An antibody against this site on a glutaredoxin from Actinomycetes has to cover a patch of nonpolar side chains, satisfy the backbone of an exposed strand, and accommodate both positive and negative charges around the rim.

The target sequence is: MGEIVLYGADWCGDCRRAKAWLREHEVPFTEVDVEHDDAARDRAVEIAGGRRNIPVIVLPDGQVLVEPTNVQLAAAVNG

The starting antibody Fv is: VH: QVHLVQSGAEVKEPGSSVTVSCKASGGSFRVQATSWVRQAPGQGLEWMGGILLVLGTVTSAQRFQGRVTFTADESTTTVYMDLSSLRSDDTAVYYCARAVMLPPGSNTMRLRFALGSWGQGTLVTVSS VL: EIVMTQSPATLSLSSGERATLSCRASRSVKKYVAWYQQKPGQAPRLLIYDGRPFDTGFSARFAGSGSGTEFTLTISSLQSEDSAIYYCQQSLSFSSLTFGQGTKVEIK

A model of the two together, with the target as the first chain:
Amino acid sequence: MGEIVLYGADWCGDCRRAKAWLREHEVPFTEVDVEHDDAARDRAVEIAGGRRNIPVIVLPDGQVLVEPTNVQLAAAVNG
Amino acid sequence: QVHLVQSGAEVKEPGSSVTVSCKASGGSFRVQATSWVRQAPGQGLEWMGGILLVLGTVTSAQRFQGRVTFTADESTTTVYMDLSSLRSDDTAVYYCARAVMLPPGSNTMRLRFALGSWGQGTLVTVSS
Amino acid sequence: EIVMTQSPATLSLSSGERATLSCRASRSVKKYVAWYQQKPGQAPRLLIYDGRPFDTGFSARFAGSGSGTEFTLTISSLQSEDSAIYYCQQSLSFSSLTFGQGTKVEIK
């Protein structure tokens, strides 16, 4: 509760970049693997409004980010 | 389209409990929050709390804490409200309502909690 | 808890007139205010949220405006079917979603 949830896959470069930023800034998050979990993939697509892009990142305050840049990620976490 | 169908009217004794069910069809059960709102006869709307599964959040308004419980059954897409220790001033119509969907087409968005779809309401009468 | 205060309690106008309903928040809710219409014996219906119409099928006669603490709902030309109670609600955070007390709109 109160954690960021990241829907992603190991092959995804943008997912690795986002996770690296979160770890570097000591921002806790839960990772959900969409490669090996069809239900999780469907949920990520629903959250993203039908978009199939990853990562999909949900913040505890209800913000939703789809393939964010590190600048966008920082703005969401710090704002 | 989101449709919400609630269980039927109930007449209860003071001190007892009531469960109102809200079966949803359409929309996204996990992403759209479900809120419960009650309305006493001749009175305004009162938000009671609700559930948002995508974030694992269950919230109740402070005045109902300790008396109200919200649960969900994903297999039947049904949300339940349990209100205990009933008193006569709990007589009201109880609505479930589903939050609006996220707008498409942006890579930065915010979940919204405005109540876009409403159940038909369930009258709960607590006898004096 | 954020308190939402609506005024007036009752607004009595003639058909075709412009109605302006006010809603004030006890602290900033940014743009996150919703407006609902409720007719007797019916569930409320969402009209406007975050300053925009919920459903393009609703009449273009309804407009919401404001941010911060002051918000208005405007009905540009009252019709008989607009007779109802109107509620504002702040929807800033799922931790609390408080409603105003309502404004009853009557057609003379």

Residues are numbered sequentially along each chain, not by an antibody scheme. All structures and outcomes here are computed predictions, untested by experiment.

At the start, the third heavy-chain loop runs along the target strand, with Met109 and Leu111 forming backbone hydrogen bonds to target Val64 and Gly62. Heavy-chain Val31 and Val54 lean on target Ile47 in the neighboring helix, while heavy-chain Arg30 sits near the like charge of target Arg43.

The first design carries heavy-chain L55Y+L102I, and predicted binding is weaker. Originally, Leu55 rests against target Val58 and Pro60, and Leu102 against target Val64. The variant has no reliable modelled pose, so its new contacts are unknown, and this design alone cannot separate the two mutations.

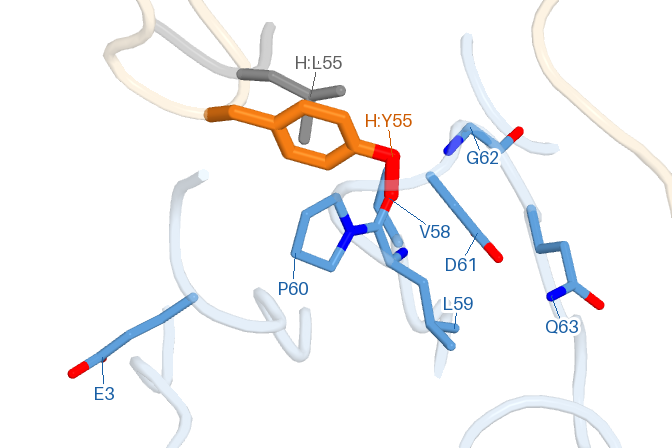
Heavy-chain L55Y near target Val58 and Pro60, with the old side chain gray, the new one orange and target residues blue. These views use one predicted model apiece and draw its polar contacts as dashes; some don't hold up in repeat predictions, and the text doesn't count them.

Heavy-chain V54D, again made from the starting design, seems to diminish predicted affinity. Val54 covers target Ile47, and the aspartate variant cannot be placed with confidence. A carboxylate would probably pay to shed its water here without finding a partner in the isoleucine.

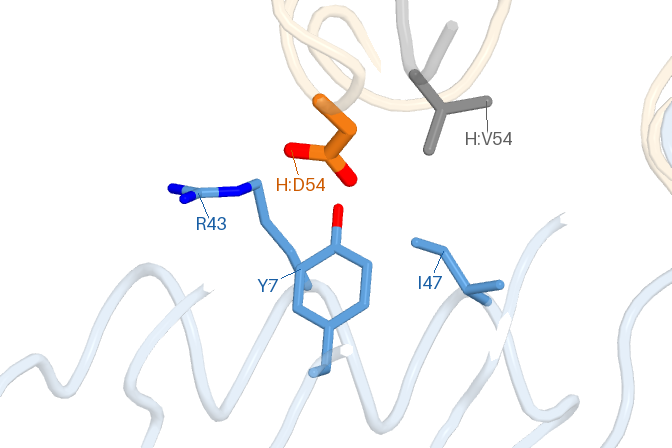
Heavy-chain V54D beside target Tyr7, Arg43 and Ile47.

In complex with the target, the variant with heavy-chain L55Y alone is predicted to bind less favorably than the starting design. No dependable pose emerges, but the tyrosine evidently suffices for a loss without L102I. Its large ring may fit poorly where leucine meets target Val58 and Pro60.

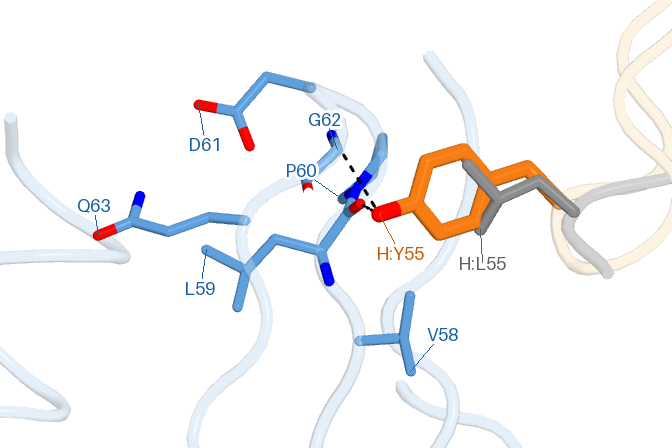
Heavy-chain L55Y with the target stretch from Val58 to Gln63.

For heavy-chain L55Q, the computed result is a loss of binding relative to the starting design, again with an uncertain pose. Glutamine is closer to leucine in size but polar. Taken with the tyrosine, this suggests that the contact prefers a moderately sized aliphatic side chain.

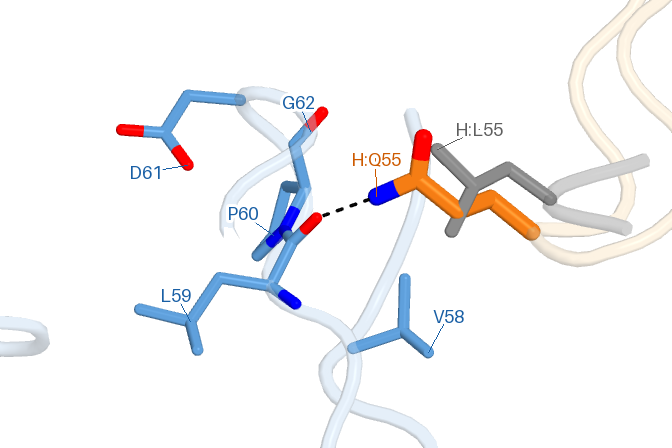
Heavy-chain L55Q with the target stretch from Val58 to Gly62.

Heavy-chain S28W+L111V is predicted to disfavor binding. Tryptophan removes the hydroxyl with which Ser28 hydrogen-bonds to target Glu46, and valine shortens a side chain that lies against target Gly62 and Val64. Either could matter, and there is no trustworthy pose to consult. The starting design remains the best design so far.

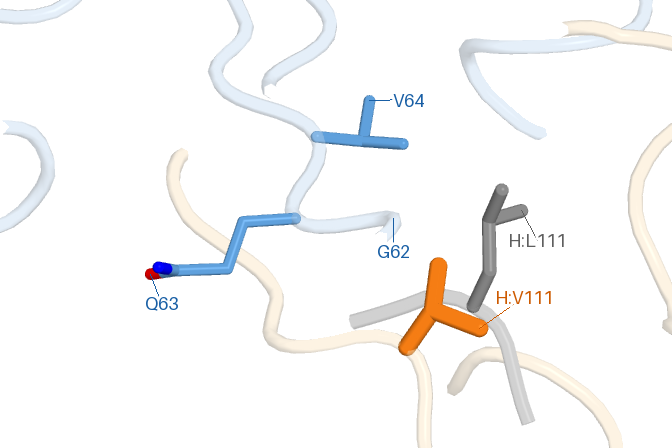
Heavy-chain L111V beside target Gly62, Gln63 and Val64.

With heavy-chain G56E + light-chain S93I, the modelled interaction is strengthened. Neither original residue has a steady target contact, whereas Glu56 forms a salt bridge with target Arg43 and Ile93 settles against target Pro60. The pose also shifts. Heavy-chain Arg30 leaves Arg43 for a salt bridge with target Glu46, which gains a contact with heavy-chain Val54 and loses its hydrogen bond to heavy-chain Ser28. Better charge pairing and added nonpolar contact may both contribute, and both mutations are carried forward.

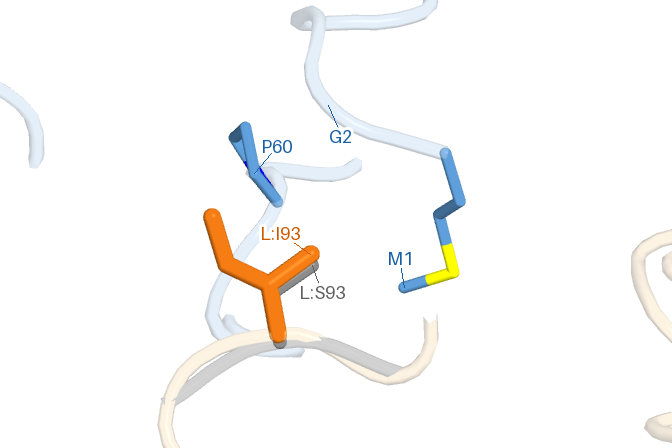
Light-chain S93I near target Met1, Gly2 and Pro60, with the old binder laid onto the new pose.

Predicted binding after heavy-chain M109L is much stronger. Methionine at this stage touches target Ile47 and Val64; leucine touches Ala48 and Val64 and keeps the backbone hydrogen bond to Val64. A more compact, less flexible side chain plausibly fits better between helix and strand. Leu109 joins the best design so far.

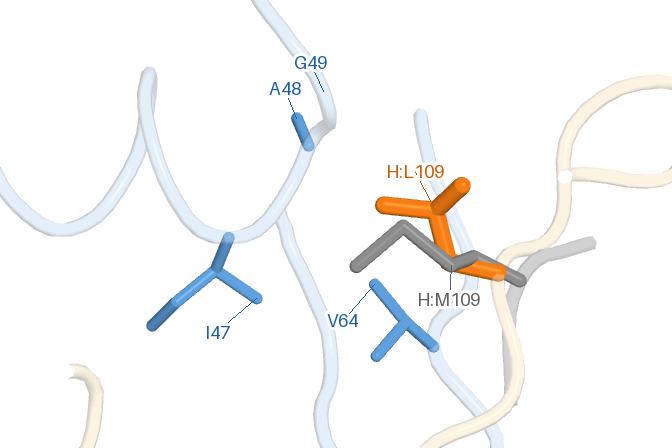
Heavy-chain M109L among target Ile47, Ala48, Gly49 and Val64.

Heavy-chain P103D appears to lower computed affinity and is not kept. Neither residue steadily touches the target, so contacts do not explain the loss. Proline may help to hold the third heavy-chain loop in shape.

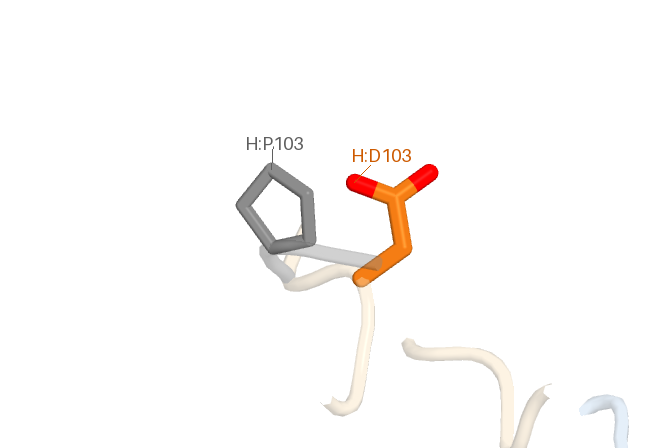
Heavy-chain P103D, with no target residue close enough to be drawn.

The light-chain S95M variant is predicted to bind less favorably than the best design so far. Neither serine nor methionine makes a lasting target contact, and neighboring light-chain Phe94 even gains a backbone hydrogen bond with target Pro60. The contacts leave this loss unexplained, and Ser95 stays.

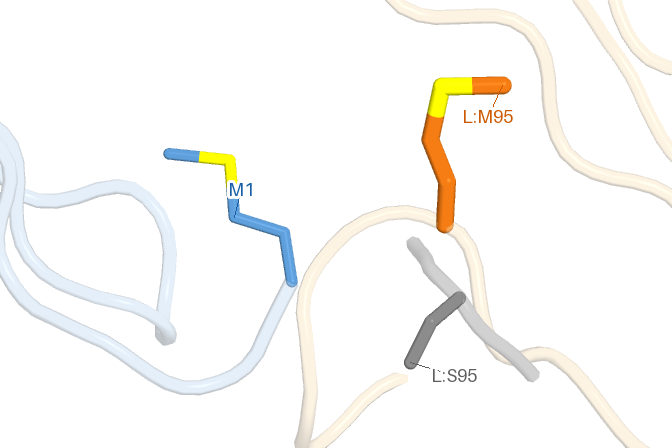
Light-chain S95M near target Met1.

For heavy-chain V31G + light-chain Y32N, the result is a large predicted loss of binding. Beforehand, Val31 only grazes target Glu46, while Tyr32 lies against target Asp61. Both replacements offer less surface, and glycine may loosen its loop, but the variant has no reliable pose and neither mutation is isolated. Both are dropped.

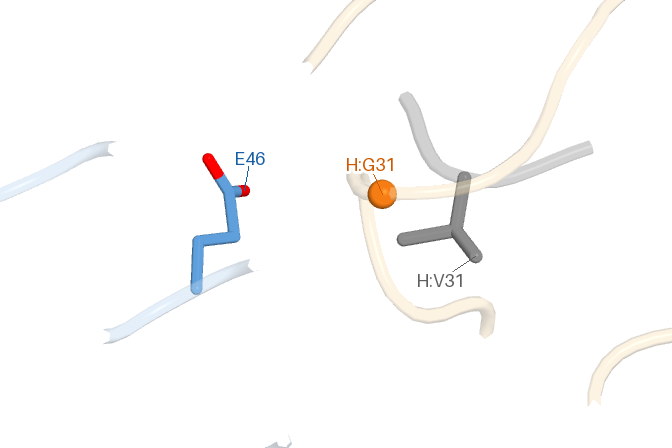
Heavy-chain V31G beside target Glu46.

Heavy-chain A33P+L109M is predicted to disfavor binding strongly. Position 33 has no steady target contact before or after. Met109 keeps the backbone bond to target Val64, but its packing moves from Ala48 and Val64 to Ala48 and Gly49, and heavy-chain Phe113 gains a contact with target Asp61. Undoing M109L could account for the loss by itself, so the proline's effect is unknown. Neither mutation is retained.

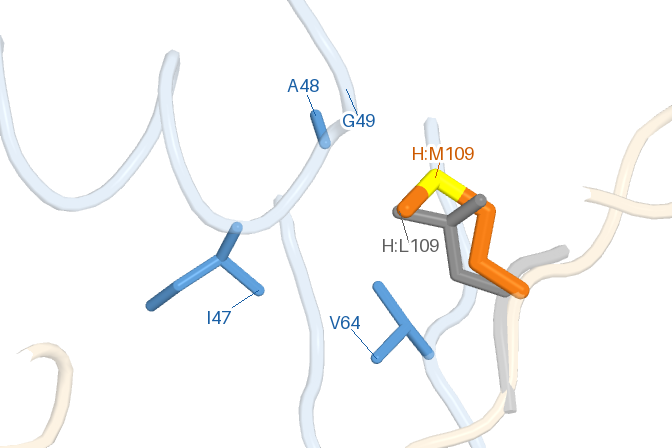
Heavy-chain L109M among target Ile47, Ala48, Gly49 and Val64.

In the heavy-chain R112L variant, the predicted interaction is strengthened. Arg112 donates a hydrogen bond to the backbone of target Asp61, whereas leucine has no steady target contact. However, adjacent heavy-chain Phe113 now rests on target Gly62. That packing may be worth more than a hydrogen bond from a long, well-hydrated side chain. This becomes the best design so far.

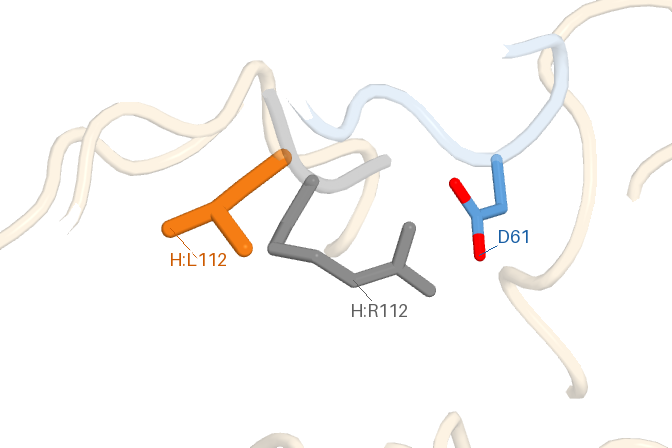
Heavy-chain R112L near target Asp61.

When heavy-chain P103D is made in this new background, computed binding is much weaker. Once more, neither residue engages the target. A loss in two backgrounds supports the inference that Pro103, which stays, acts through the shape of the loop, although an unwelcome negative charge is also possible.

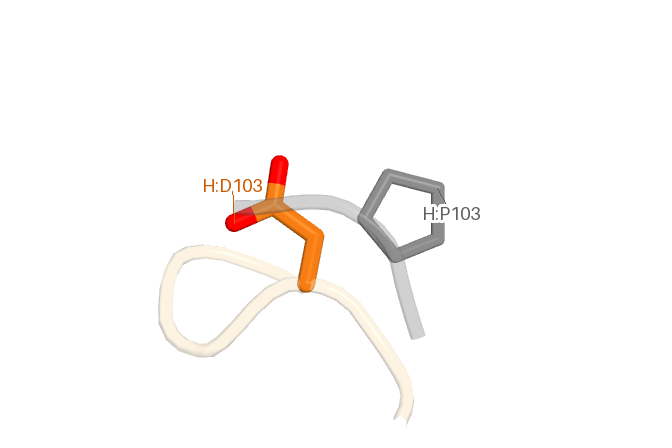
Heavy-chain P103D, with no target residue within drawing range.

Heavy-chain F113H seems to diminish predicted affinity sharply. Phe113 lies on target Gly62, where the lack of a side chain lets a ring approach the backbone. The histidine variant gives no dependable pose; its smaller, more polar ring probably covers this surface less well. Phenylalanine is kept.

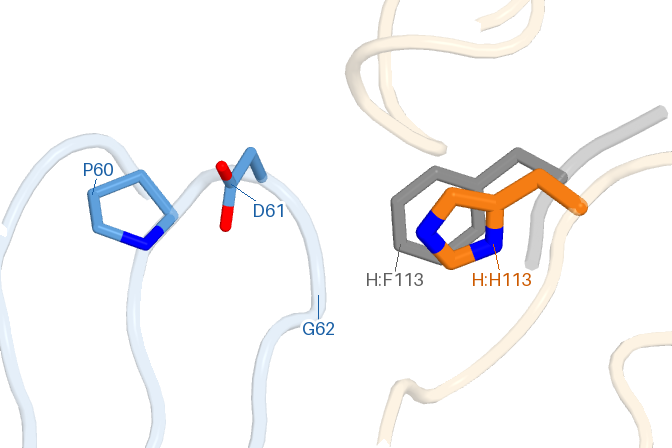
Heavy-chain F113H beside target Pro60, Asp61 and Gly62.

In the modelled complex, heavy-chain T57L+L109P binds more favorably than the best design so far. Thr57 has no steady target contact, while Leu57 reaches target Met1. Pro109 keeps leucine's contacts with target Ala48 and Val64 but, having no amide hydrogen, loses the backbone bond to Val64. The added nonpolar contact or a stiffer loop may outweigh that loss, though neither mutation can be credited alone. Both are carried forward.

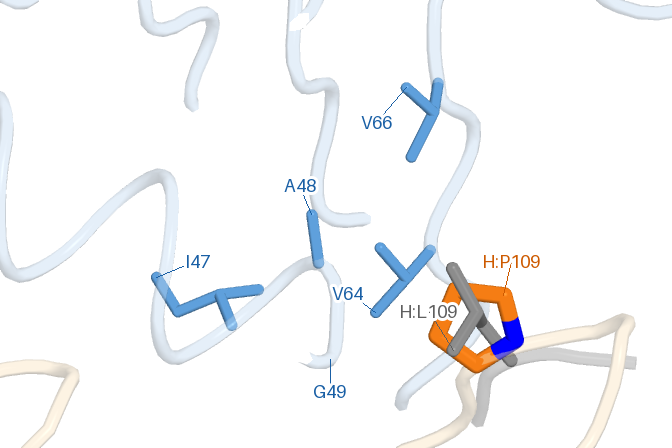
Heavy-chain L109P among target Ile47, Ala48, Val64 and Val66.

For heavy-chain V31T, predicted binding is about level with the best design so far. Valine and threonine have similar branched shapes and both lie against target Glu46, so the hydroxyl apparently adds little. Val31 is retained.

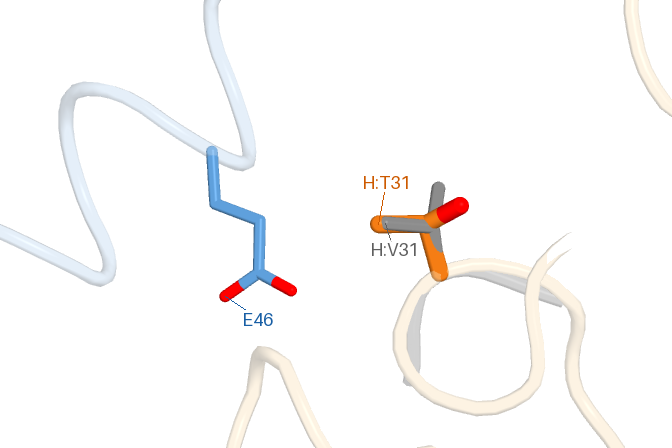
Heavy-chain V31T beside target Glu46.

The best design overall combines heavy-chain G56E+T57L+M109P+R112L with light-chain S93I, and is predicted to bind far better than the starting design, with a confidently modelled interface.

Its sequence is: VH: QVHLVQSGAEVKEPGSSVTVSCKASGGSFRVQATSWVRQAPGQGLEWMGGILLVLELVTSAQRFQGRVTFTADESTTTVYMDLSSLRSDDTAVYYCARAVMLPPGSNTPRLLFALGSWGQGTLVTVSS VL: EIVMTQSPATLSLSSGERATLSCRASRSVKKYVAWYQQKPGQAPRLLIYDGRPFDTGFSARFAGSGSGTEFTLTISSLQSEDSAIYYCQQSLIFSSLTFGQGTKVEIK

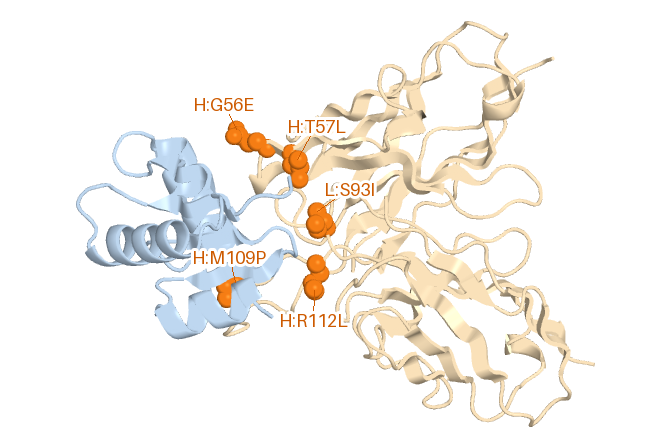
The whole final complex, with the target pale blue, the binder pale orange and side chains that differ from the start as orange spheres.

The predictions favor a binder that meets the target helix with opposite charges: an acid at heavy-chain 56 for target Arg43 and a base at heavy-chain 30 for target Glu46. Beside these, they favor aliphatic side chains, with heavy-chain Val54, Leu55 and Leu57 covering target Ile47 and Met1, and light-chain Ile93 on target Pro60. At heavy-chain 109, a compact nonpolar residue, leucine or proline (the latter seen only together with Leu57), suits target Ala48 and Val64.

Around target Asp61 and Gly62, the favored design uses hydrogen bonds to the backbone from heavy-chain Arg110 and Leu111, the ring of heavy-chain Phe113, a salt bridge from light-chain Lys30 and a hydrogen bond from light-chain Tyr32. Leucine is preferred to arginine at heavy-chain 112, and heavy-chain 31 accepts valine or threonine. The predictions argue against methionine at light-chain 95 and, in the heavy chain, against aspartate at 54 or 103, tyrosine or glutamine at 55, methionine at 109 and histidine at 113.